# Fitting a minibinder to the helix and loops of NudC domain-containing protein 2

How can a small protein cover oily side chains while accommodating the charges and backbone groups among them? Mouse NudC domain-containing protein 2 poses this problem along a helix and the long stretch of loops that follows it.

Target sequence: SAPFEERSGVVPCGTPWGQWYQTLEEVFIEVQVPPGTRAQDIQCGLQSRHVALAVGGREILKGKLFDSTIADEGTWTLEDRKMVRIVLTKTKRDAANCWTSLLESEYAADPWVQDQMQRKLTLERFQKENPGFDFSGAEISGNYTKGGPDFSNLEK

Starting binder, a three-helix design of 63 residues: QEEEIREIKKYIKNRDFPESLLKYFAELMDLIKKAGGNSSLERFYIDMIIIMIKSYEKMEKQQ

Modelled complex:
Amino acid sequence: SAPFEERSGVVPCGTPWGQWYQTLEEVFIEVQVPPGTRAQDIQCGLQSRHVALAVGGREILKGKLFDSTIADEGTWTLEDRKMVRIVLTKTKRDAANCWTSLLESEYAADPWVQDQMQRKLTLERFQKENPGFDFSGAEISGNYTKGGPDFSNLEK
Amino acid sequence: QEEEIREIKKYIKNRDFPESLLKYFAELMDLIKKAGGNSSLERFYIDMIIIMIKSYEKMEKQQ
């Protein structure tokens, strides 16, 4: 299979069961499940500050979320019969509310991943607030086109 | 990267940027200060300032 994961624009935090990642507004939890898993095998509880997931009677994750979410907007799906995807909506949705772990006590991002998450959320906020600006250079390392000052080789 | 930051501040001071954009530049400068030796984050925030300057000036030319 292709090793590059096509969820471009996200910074995943790997876990024993899959991964989680976030945007300004949402947290995504993606749990790999055995082939042949059916929706009836999944027990998923989503509350404002708590998540619980069991598959086939086996607890996968359970605990207090890093920060609060809007309980009525939390959802889960079984995708391609191999992944449970949980989507939570953050109550606090600016770049200052970058989650550094999924749960208060577990699944923390390492420092490099945390830096990448923070950068992505800052960029997302600036793009949202400045829709006429071209931020493509921030996503792809490289100089901007002509028409502005070049600060890459500052003299003096 | 301190010299680059000084040159950017000088450039911003010598131009008439909108107040809303100046507020973003100030926020990014504060984030650079808070990054405190994390040169990867500092580089990112500096690049954000440069990108916003270049994008704004491109939009001015297109008017």
């Amino acid at each position: 299979s292709a090793p590059f994961e096509e969820r471009s624009g996200v910074v995943p935090c790997g876990t024993p069961w899959g991964q989680w990642y976030q945007t300004l507004e949402e947290v995504f939890i993606e749990v790999q499940v055995p082939p042949g898993t059916r929706a009836q095998d999944i027990q998923c509880g989503l509350q404002s500050r708590h998540v619980a997931l069991a598959v086939g009677g086996r607890e996968i994750l359970k605990g207090k979320l890093f920060d609060s979410t809007i309980a009525d907007e939390g959802t889960w799906t079984l995708e391609d019969r191999k992944m449970v995807r949980i989507v939570l909506t953050k109550t606090k949705r600016d770049a200052a509310n970058c989650w550094t772990s999924l749960l208060e006590s577990e699944y923390a991002a390492d420092p490099w991943v945390q830096d990448q998450m923070q950068r992505k959320l800052t960029l997302e906020r600036f793009q949202k607030e400045n829709p006429g600006f071209d931020f493509s250079g921030a996503e792809i390392s490289g100089n901007y086109t002509k028409g502005g000052p070049d600060f890459s080789n500052l003299e003096k | 990267q301190e010299e680059e930051i000084r040159e950017i501040k000088k450039y911003i001071k010598n131009r008439d940027f909108p107040e809303s954009l100046l507020k973003y530049f100030a926020e990014l400068m504060d984030l650079i200060k808070k990054a405190g030796g994390n040169s990867s984050l500092e580089r990112f925030y500096i690049d954000m300032i440069i990108i916003m300057i270049k994008s704004y000036e491109k939009m001015e030319k297109q008017q």

All structures and mutation effects here come from computation, and none has been measured experimentally. Each step mutates the best design so far. Residues numbered up to 63 belong to the binder, and higher numbers to the target.

## The target's loops and tail

The first step is p.Glu7Arg/p.Asp47Asn. Glu7, on helix 1, only grazes the target's tail, including Glu155, while Asp47, on helix 3, has no lasting partner. The pair is predicted to strengthen binding and is kept. Arg7 rests on target Phe151 and forms a salt bridge with Glu155. Asn47 hydrogen-bonds to the Gly137 backbone and meets Tyr144 and Pro149. Charge pairing and easier burial of a neutral amide may both help.

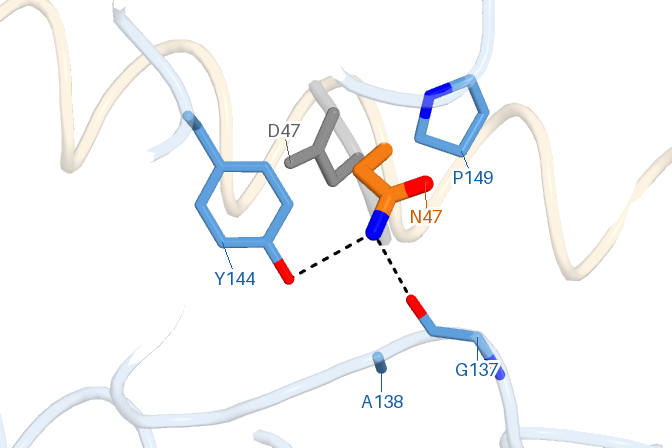
Binder mutation p.Asp47Asn, with the old side chain gray, the new one orange, and target Gly137, Ala138, Tyr144 and Pro149 blue. Dashes in these pictures mark polar contacts in a single prediction; some don't hold up in repeat predictions, and the text doesn't count them.

Next comes p.Tyr11Val/p.Ser39Val/p.Ile53Met. Tyr11, on helix 1, lies against target Phe151, Leu154 and Glu155; on helix 3, Ser39 is unengaged and Ile53 touches Leu154. Predicted affinity increases, and all three mutations stay. Val11 and Met53 both meet Leu154, Val39 skims Thr145, and binder Glu4 now reaches Pro149 and Phe151. A smaller residue at position 11 may let the tail settle closer.

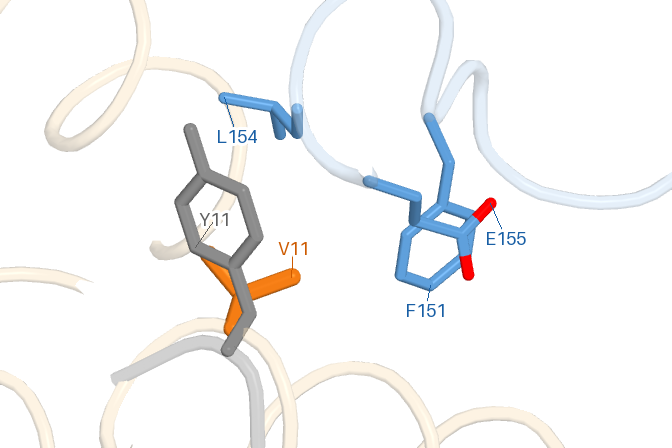
Binder mutation p.Tyr11Val beside target Phe151, Leu154 and Glu155.

## Around target Phe126 and Phe133

In p.Arg15Leu/p.Tyr45Phe/p.Met48Phe/p.Met59Ala, the original loop residue Arg15 hydrogen-bonds to the backbone of target Asn153 and Leu154. On helix 3, Tyr45 touches Thr122, Met48 touches Thr122, Leu123 and Phe126, and Met59 touches Phe133. The modelled interaction gets much weaker, and the set is discarded. The binder cannot be placed reliably, so lost backbone bonds or crowding by a rigid Phe48 are only guesses.

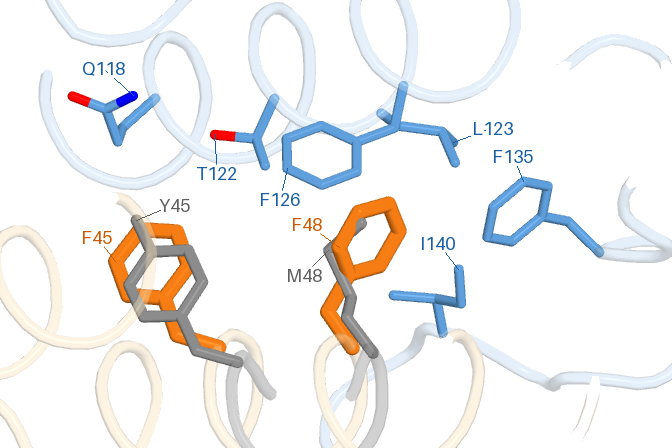
Binder mutations p.Met48Phe/p.Tyr45Phe with target Thr122, Leu123, Phe126 and Phe135.

The step p.Asp16Pro/p.Ser55Asn changes an unengaged loop residue and a helix 3 serine that touches target Phe133 and bonds to the Asp134 backbone. Predicted affinity is essentially unchanged, so neither is adopted. Pro16 finds no partner and Asn55 repeats the serine's contacts, suggesting that either small polar residue serves at position 55.

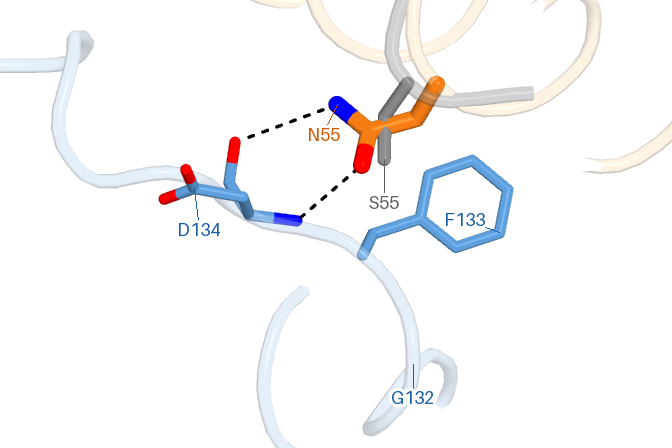
Binder mutation p.Ser55Asn near target Gly132, Phe133 and Asp134.

That serine changes again in p.Tyr24Gln/p.Met48Leu/p.Ser55Asn. Tyr24, on helix 2, covers target Phe126, Glu129 and Asn130 and hydrogen-bonds to Glu129, while Met48 leans on the target helix. The modelled interaction holds level, and the best design so far stands. Gln24 bonds to Glu129 and Asn130, Leu48 shifts to Phe135, and Asn55 keeps the backbone bond. These look like roughly even trades.

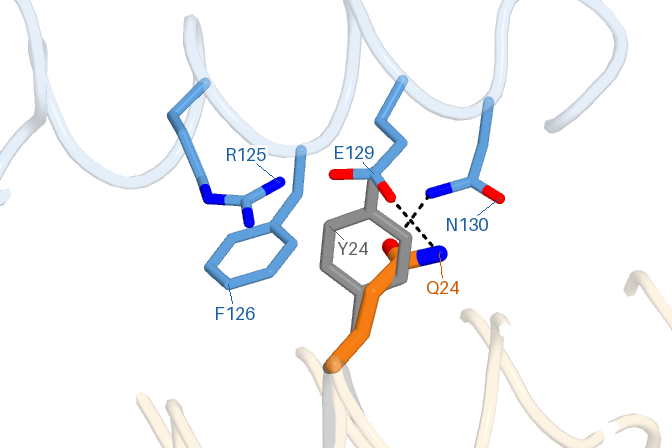
Binder mutation p.Tyr24Gln with target Arg125, Phe126, Glu129 and Asn130.

## The flanks near target Tyr144 and Arg119

Before p.Arg7Val/p.Arg43Ala/p.Tyr56Met, Arg7 pairs with target Glu155, while Arg43 and Tyr56 of helix 3 rest on Tyr144 and Phe133, respectively. The variant is a poorer predicted binder and is dropped. Val7 touches Phe151 and Glu155 but cannot form a salt bridge, Ala43 merely brushes Pro149, and Met56 has no lasting contact. Losing both charge pairing and packing probably accounts for the decline.

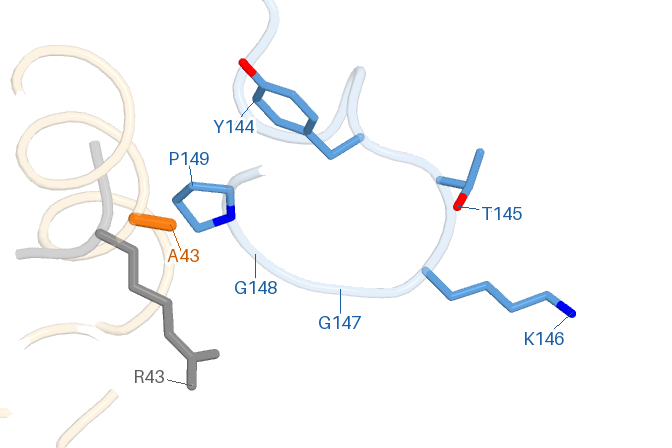
Binder mutation p.Arg43Ala beside the target loop from Tyr144 to Pro149.

Now consider p.Tyr24Gln/p.Leu41Met/p.Arg43Met/p.Ile50Val. Tyr24 bonds to target Glu129; along helix 3, Leu41 touches Asp115 and Arg119, Arg43 touches Tyr144, and Ile50 meets Pro149, Asp150, Phe151 and Leu154. This combination is predicted to boost binding and is carried forward. Gln24 bonds to Asn130, Met41 adds Gln118, Met43 adds Pro149, and Val50 retains Pro149 and Phe151. Flexible methionines may mould to this surface, although no mutation is tested alone.

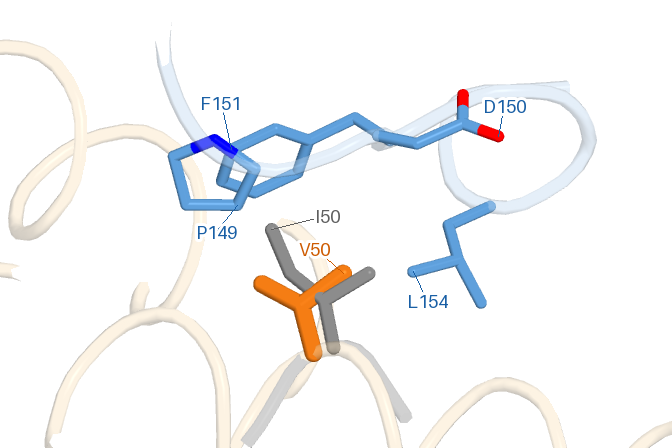
Binder mutation p.Ile50Val among target Pro149, Asp150, Phe151 and Leu154.

The step p.Arg7Glu/p.Met41Leu/p.Lys61Arg alters the partner of target Glu155, the methionine spanning Asp115, Gln118 and Arg119, and a free lysine late in helix 3. Predicted affinity decreases, so the mutations are set aside. Glu7 sits near the like charge of Glu155, Leu41 misses Arg119, and Arg61 stays unengaged. Repulsion is a plausible cause, perhaps compounded by reduced packing.

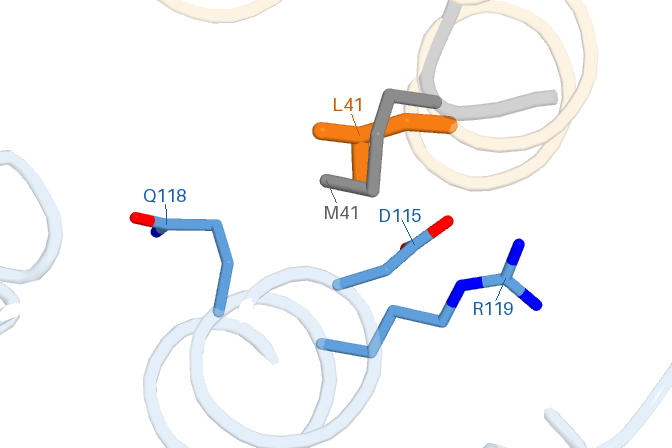
Binder mutation p.Met41Leu facing target Asp115, Gln118 and Arg119.

## Along binder helix 3

A single mutation, p.Met52Lys, replaces a side chain nestled among target Phe126, Phe133 and Phe135. It is predicted to diminish binding, and Met52 stays. Lys52 touches the same rings and even adds a hydrogen bond to Asn130. That bond probably cannot repay the cost of drawing a charge out of water into an aromatic cluster.

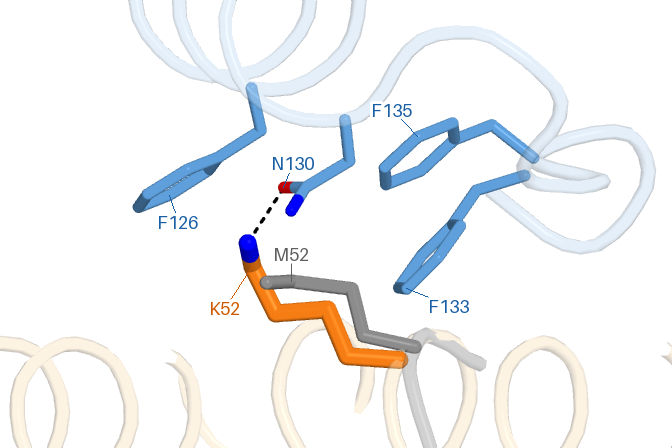
Binder mutation p.Met52Lys with target Phe126, Asn130, Phe133 and Phe135.

Next is p.Ser40Tyr/p.Met43Leu/p.Phe44Glu/p.Ile51Tyr. Ser40 hydrogen-bonds to target Arg119, Met43 covers Tyr144 and Pro149, Phe44 spans Arg119, Thr122 and Tyr144, and Ile51 fits against Phe135, Gly137 and Ala138. The result is a far poorer predicted binder and is rejected. No trustworthy bound arrangement emerges. Charge at position 44 or bulk at 40 and 51 could be responsible.

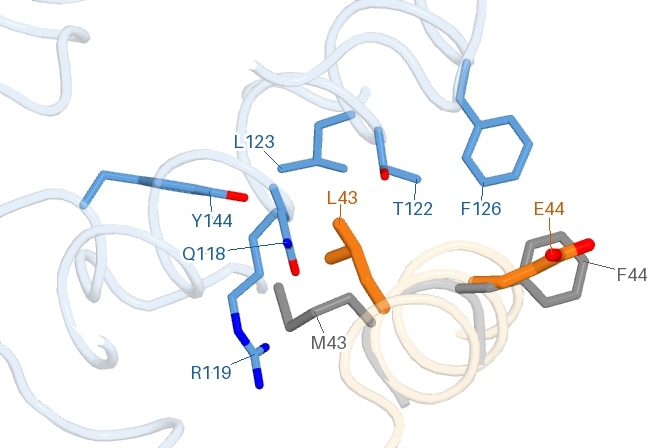
Binder mutations p.Met43Leu/p.Phe44Glu, with the old binder overlaid on the new pose near target Arg119, Thr122, Phe126 and Tyr144.

On its own, p.Ser40Gly removes the side chain that bonds to target Arg119. The modelled interaction gets stronger, making this the best design so far. Gly40 now bonds to Arg119 through its backbone. Glycine may permit a closer approach, though exchanging one bond for another does not itself explain the gain.

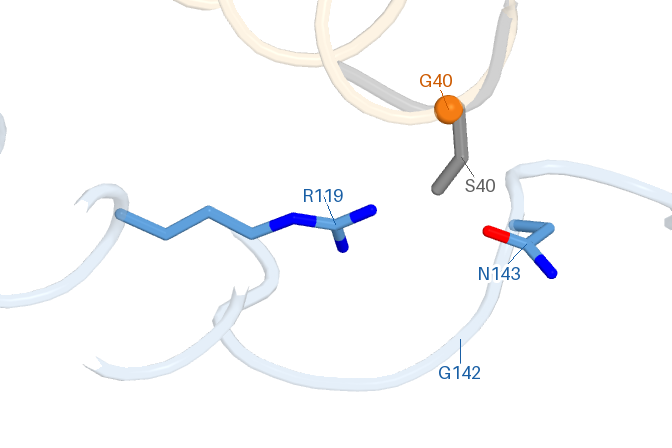
Binder mutation p.Ser40Gly near target Arg119, Gly142 and Asn143.

In p.Glu4Ile/p.Met41Asn/p.Asn47Leu, the outgoing Glu4 of helix 1 touches target Phe151, Met41 lies along the target helix, and Asn47 bonds to the Gly137 backbone. Predicted affinity decreases sharply, and none is retained. The binder's placement is too uncertain to assign contacts. Leucine cannot supply the amide's hydrogen bond, and Asn41 offers less oily surface, so either might contribute.

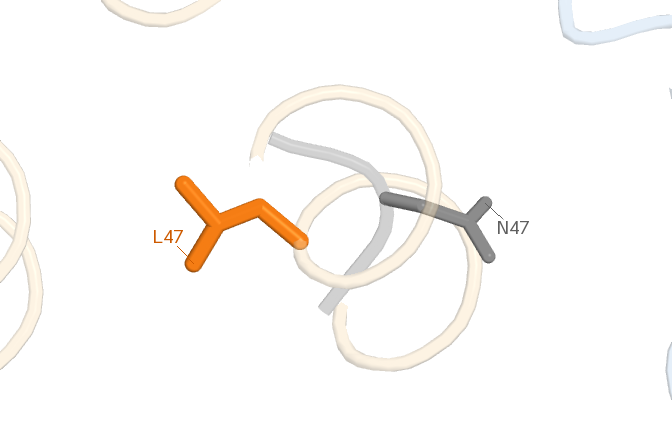
Binder mutation p.Asn47Leu, with the old binder overlaid on the new pose and no target residue drawn.

## The aromatic patch and the interface edges

The step p.Gln24Asn/p.Ile51Leu/p.Met52Tyr/p.Tyr56Ile surrounds the target's phenylalanines. Gln24 touches Phe126 and bonds to Asn130, Ile51 meets Phe135, Met52 sits among the rings, and Tyr56 rests on Phe133. The set is predicted to weaken binding and is left behind. The shorter Asn24 loses its bond, Tyr52 bonds to Asn130 but leaves Phe126, and Leu51 and Ile56 keep the old partners. Binder Arg15 also releases the tail, so the cost may be spread across the interface.

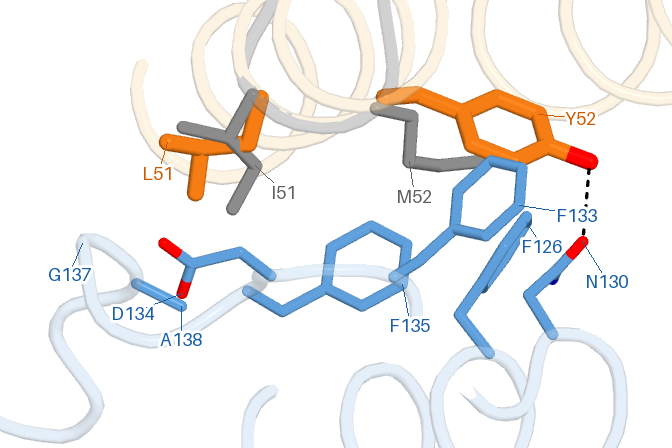
Binder mutations p.Met52Tyr/p.Ile51Leu with target Phe126, Asn130, Phe133, Phe135 and Ala138.

With p.Ile8Tyr/p.Gln24Tyr, tyrosines replace a helix 1 residue lying on target Phe151 and the glutamine bonded to Asn130. Predicted binding stays about the same, and neither is taken up. Tyr8 hardly reaches Phe151, but binder Ile46 now does, and Tyr24 bonds to Glu129 while covering Phe126. Gains and losses appear to cancel.

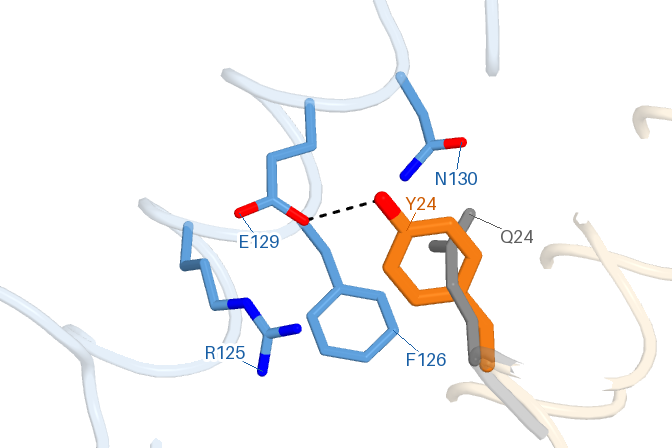
Binder mutation p.Gln24Tyr beside target Arg125, Phe126, Glu129 and Asn130.

Then comes p.Arg15Asn/p.Met29Leu/p.Met41Leu. Arg15 holds the backbone of target Asn153 and Leu154, Met29 on helix 2 has no regular partner, and Met41 spans Asp115, Gln118 and Arg119. The modelled interaction gets weaker, so the previous residues remain. Asn15 bonds to Lys156 instead, Leu29 is unengaged, and Leu41 touches only Gln118. Shorter reach at positions 15 and 41 is a likely reason.

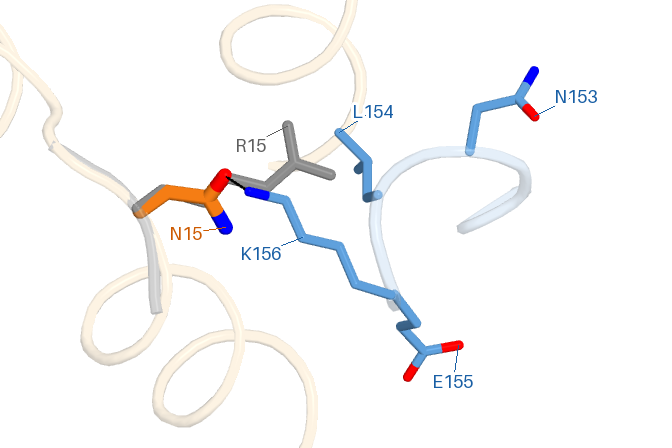
Binder mutation p.Arg15Asn along target Asn153, Leu154, Glu155 and Lys156.

The pair p.Asp16Val/p.Met43Leu changes the free loop aspartate and the methionine over target Tyr144 and Pro149. Predicted affinity scarcely moves, and the pair is not kept. Val16 remains free, Leu43 retains only Tyr144, and the bond from binder Gly40 to Arg119 disappears. A new contact between binder Lys54 and Phe151 may compensate.

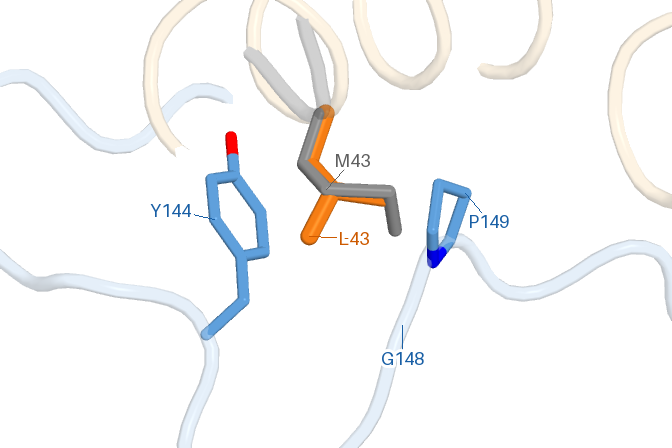
Binder mutation p.Met43Leu near target Tyr144, Gly148 and Pro149.

## The whole interface

The overall best design, a far better predicted binder than the start, carries p.Glu7Arg/p.Tyr11Val/p.Tyr24Gln/p.Ser39Val/p.Ser40Gly/p.Leu41Met/p.Arg43Met/p.Asp47Asn/p.Ile50Val/p.Ile53Met.

Final sequence: QEEEIRRIKKVIKNRDFPESLLKQFAELMDLIKKAGGNVGMEMFYINMIVIMMKSYEKMEKQQ

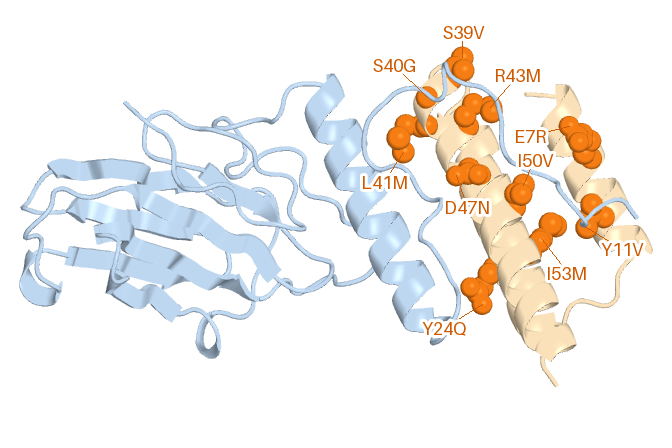
The final complex, with the target pale blue, the binder pale orange, and side chains that differ from the start as orange spheres.

The predictions favor a hydrophobic binder face, with Phe44 between the target's helix and loop, and Met48, Ile51 and Met52 against its phenylalanine patch. Around this, they favor Arg7 opposite target Glu155, and hydrogen-bond donors such as Arg15 and Asn47 facing the target's backbone. Glycine suits position 40, and flexible methionine appears to suit 41. There seems to be latitude for glutamine or tyrosine at 24, methionine or leucine at 43, and serine or asparagine at 55.

Only positions 40 and 52 are tested alone, so the other preferences are inferred from combinations. With that caution, the predictions favor avoiding a positive charge at 52, an acid at 7, shorter side chains at 15 and 41, and sets of mutations that add bulk or charge to the contact face of helix 3.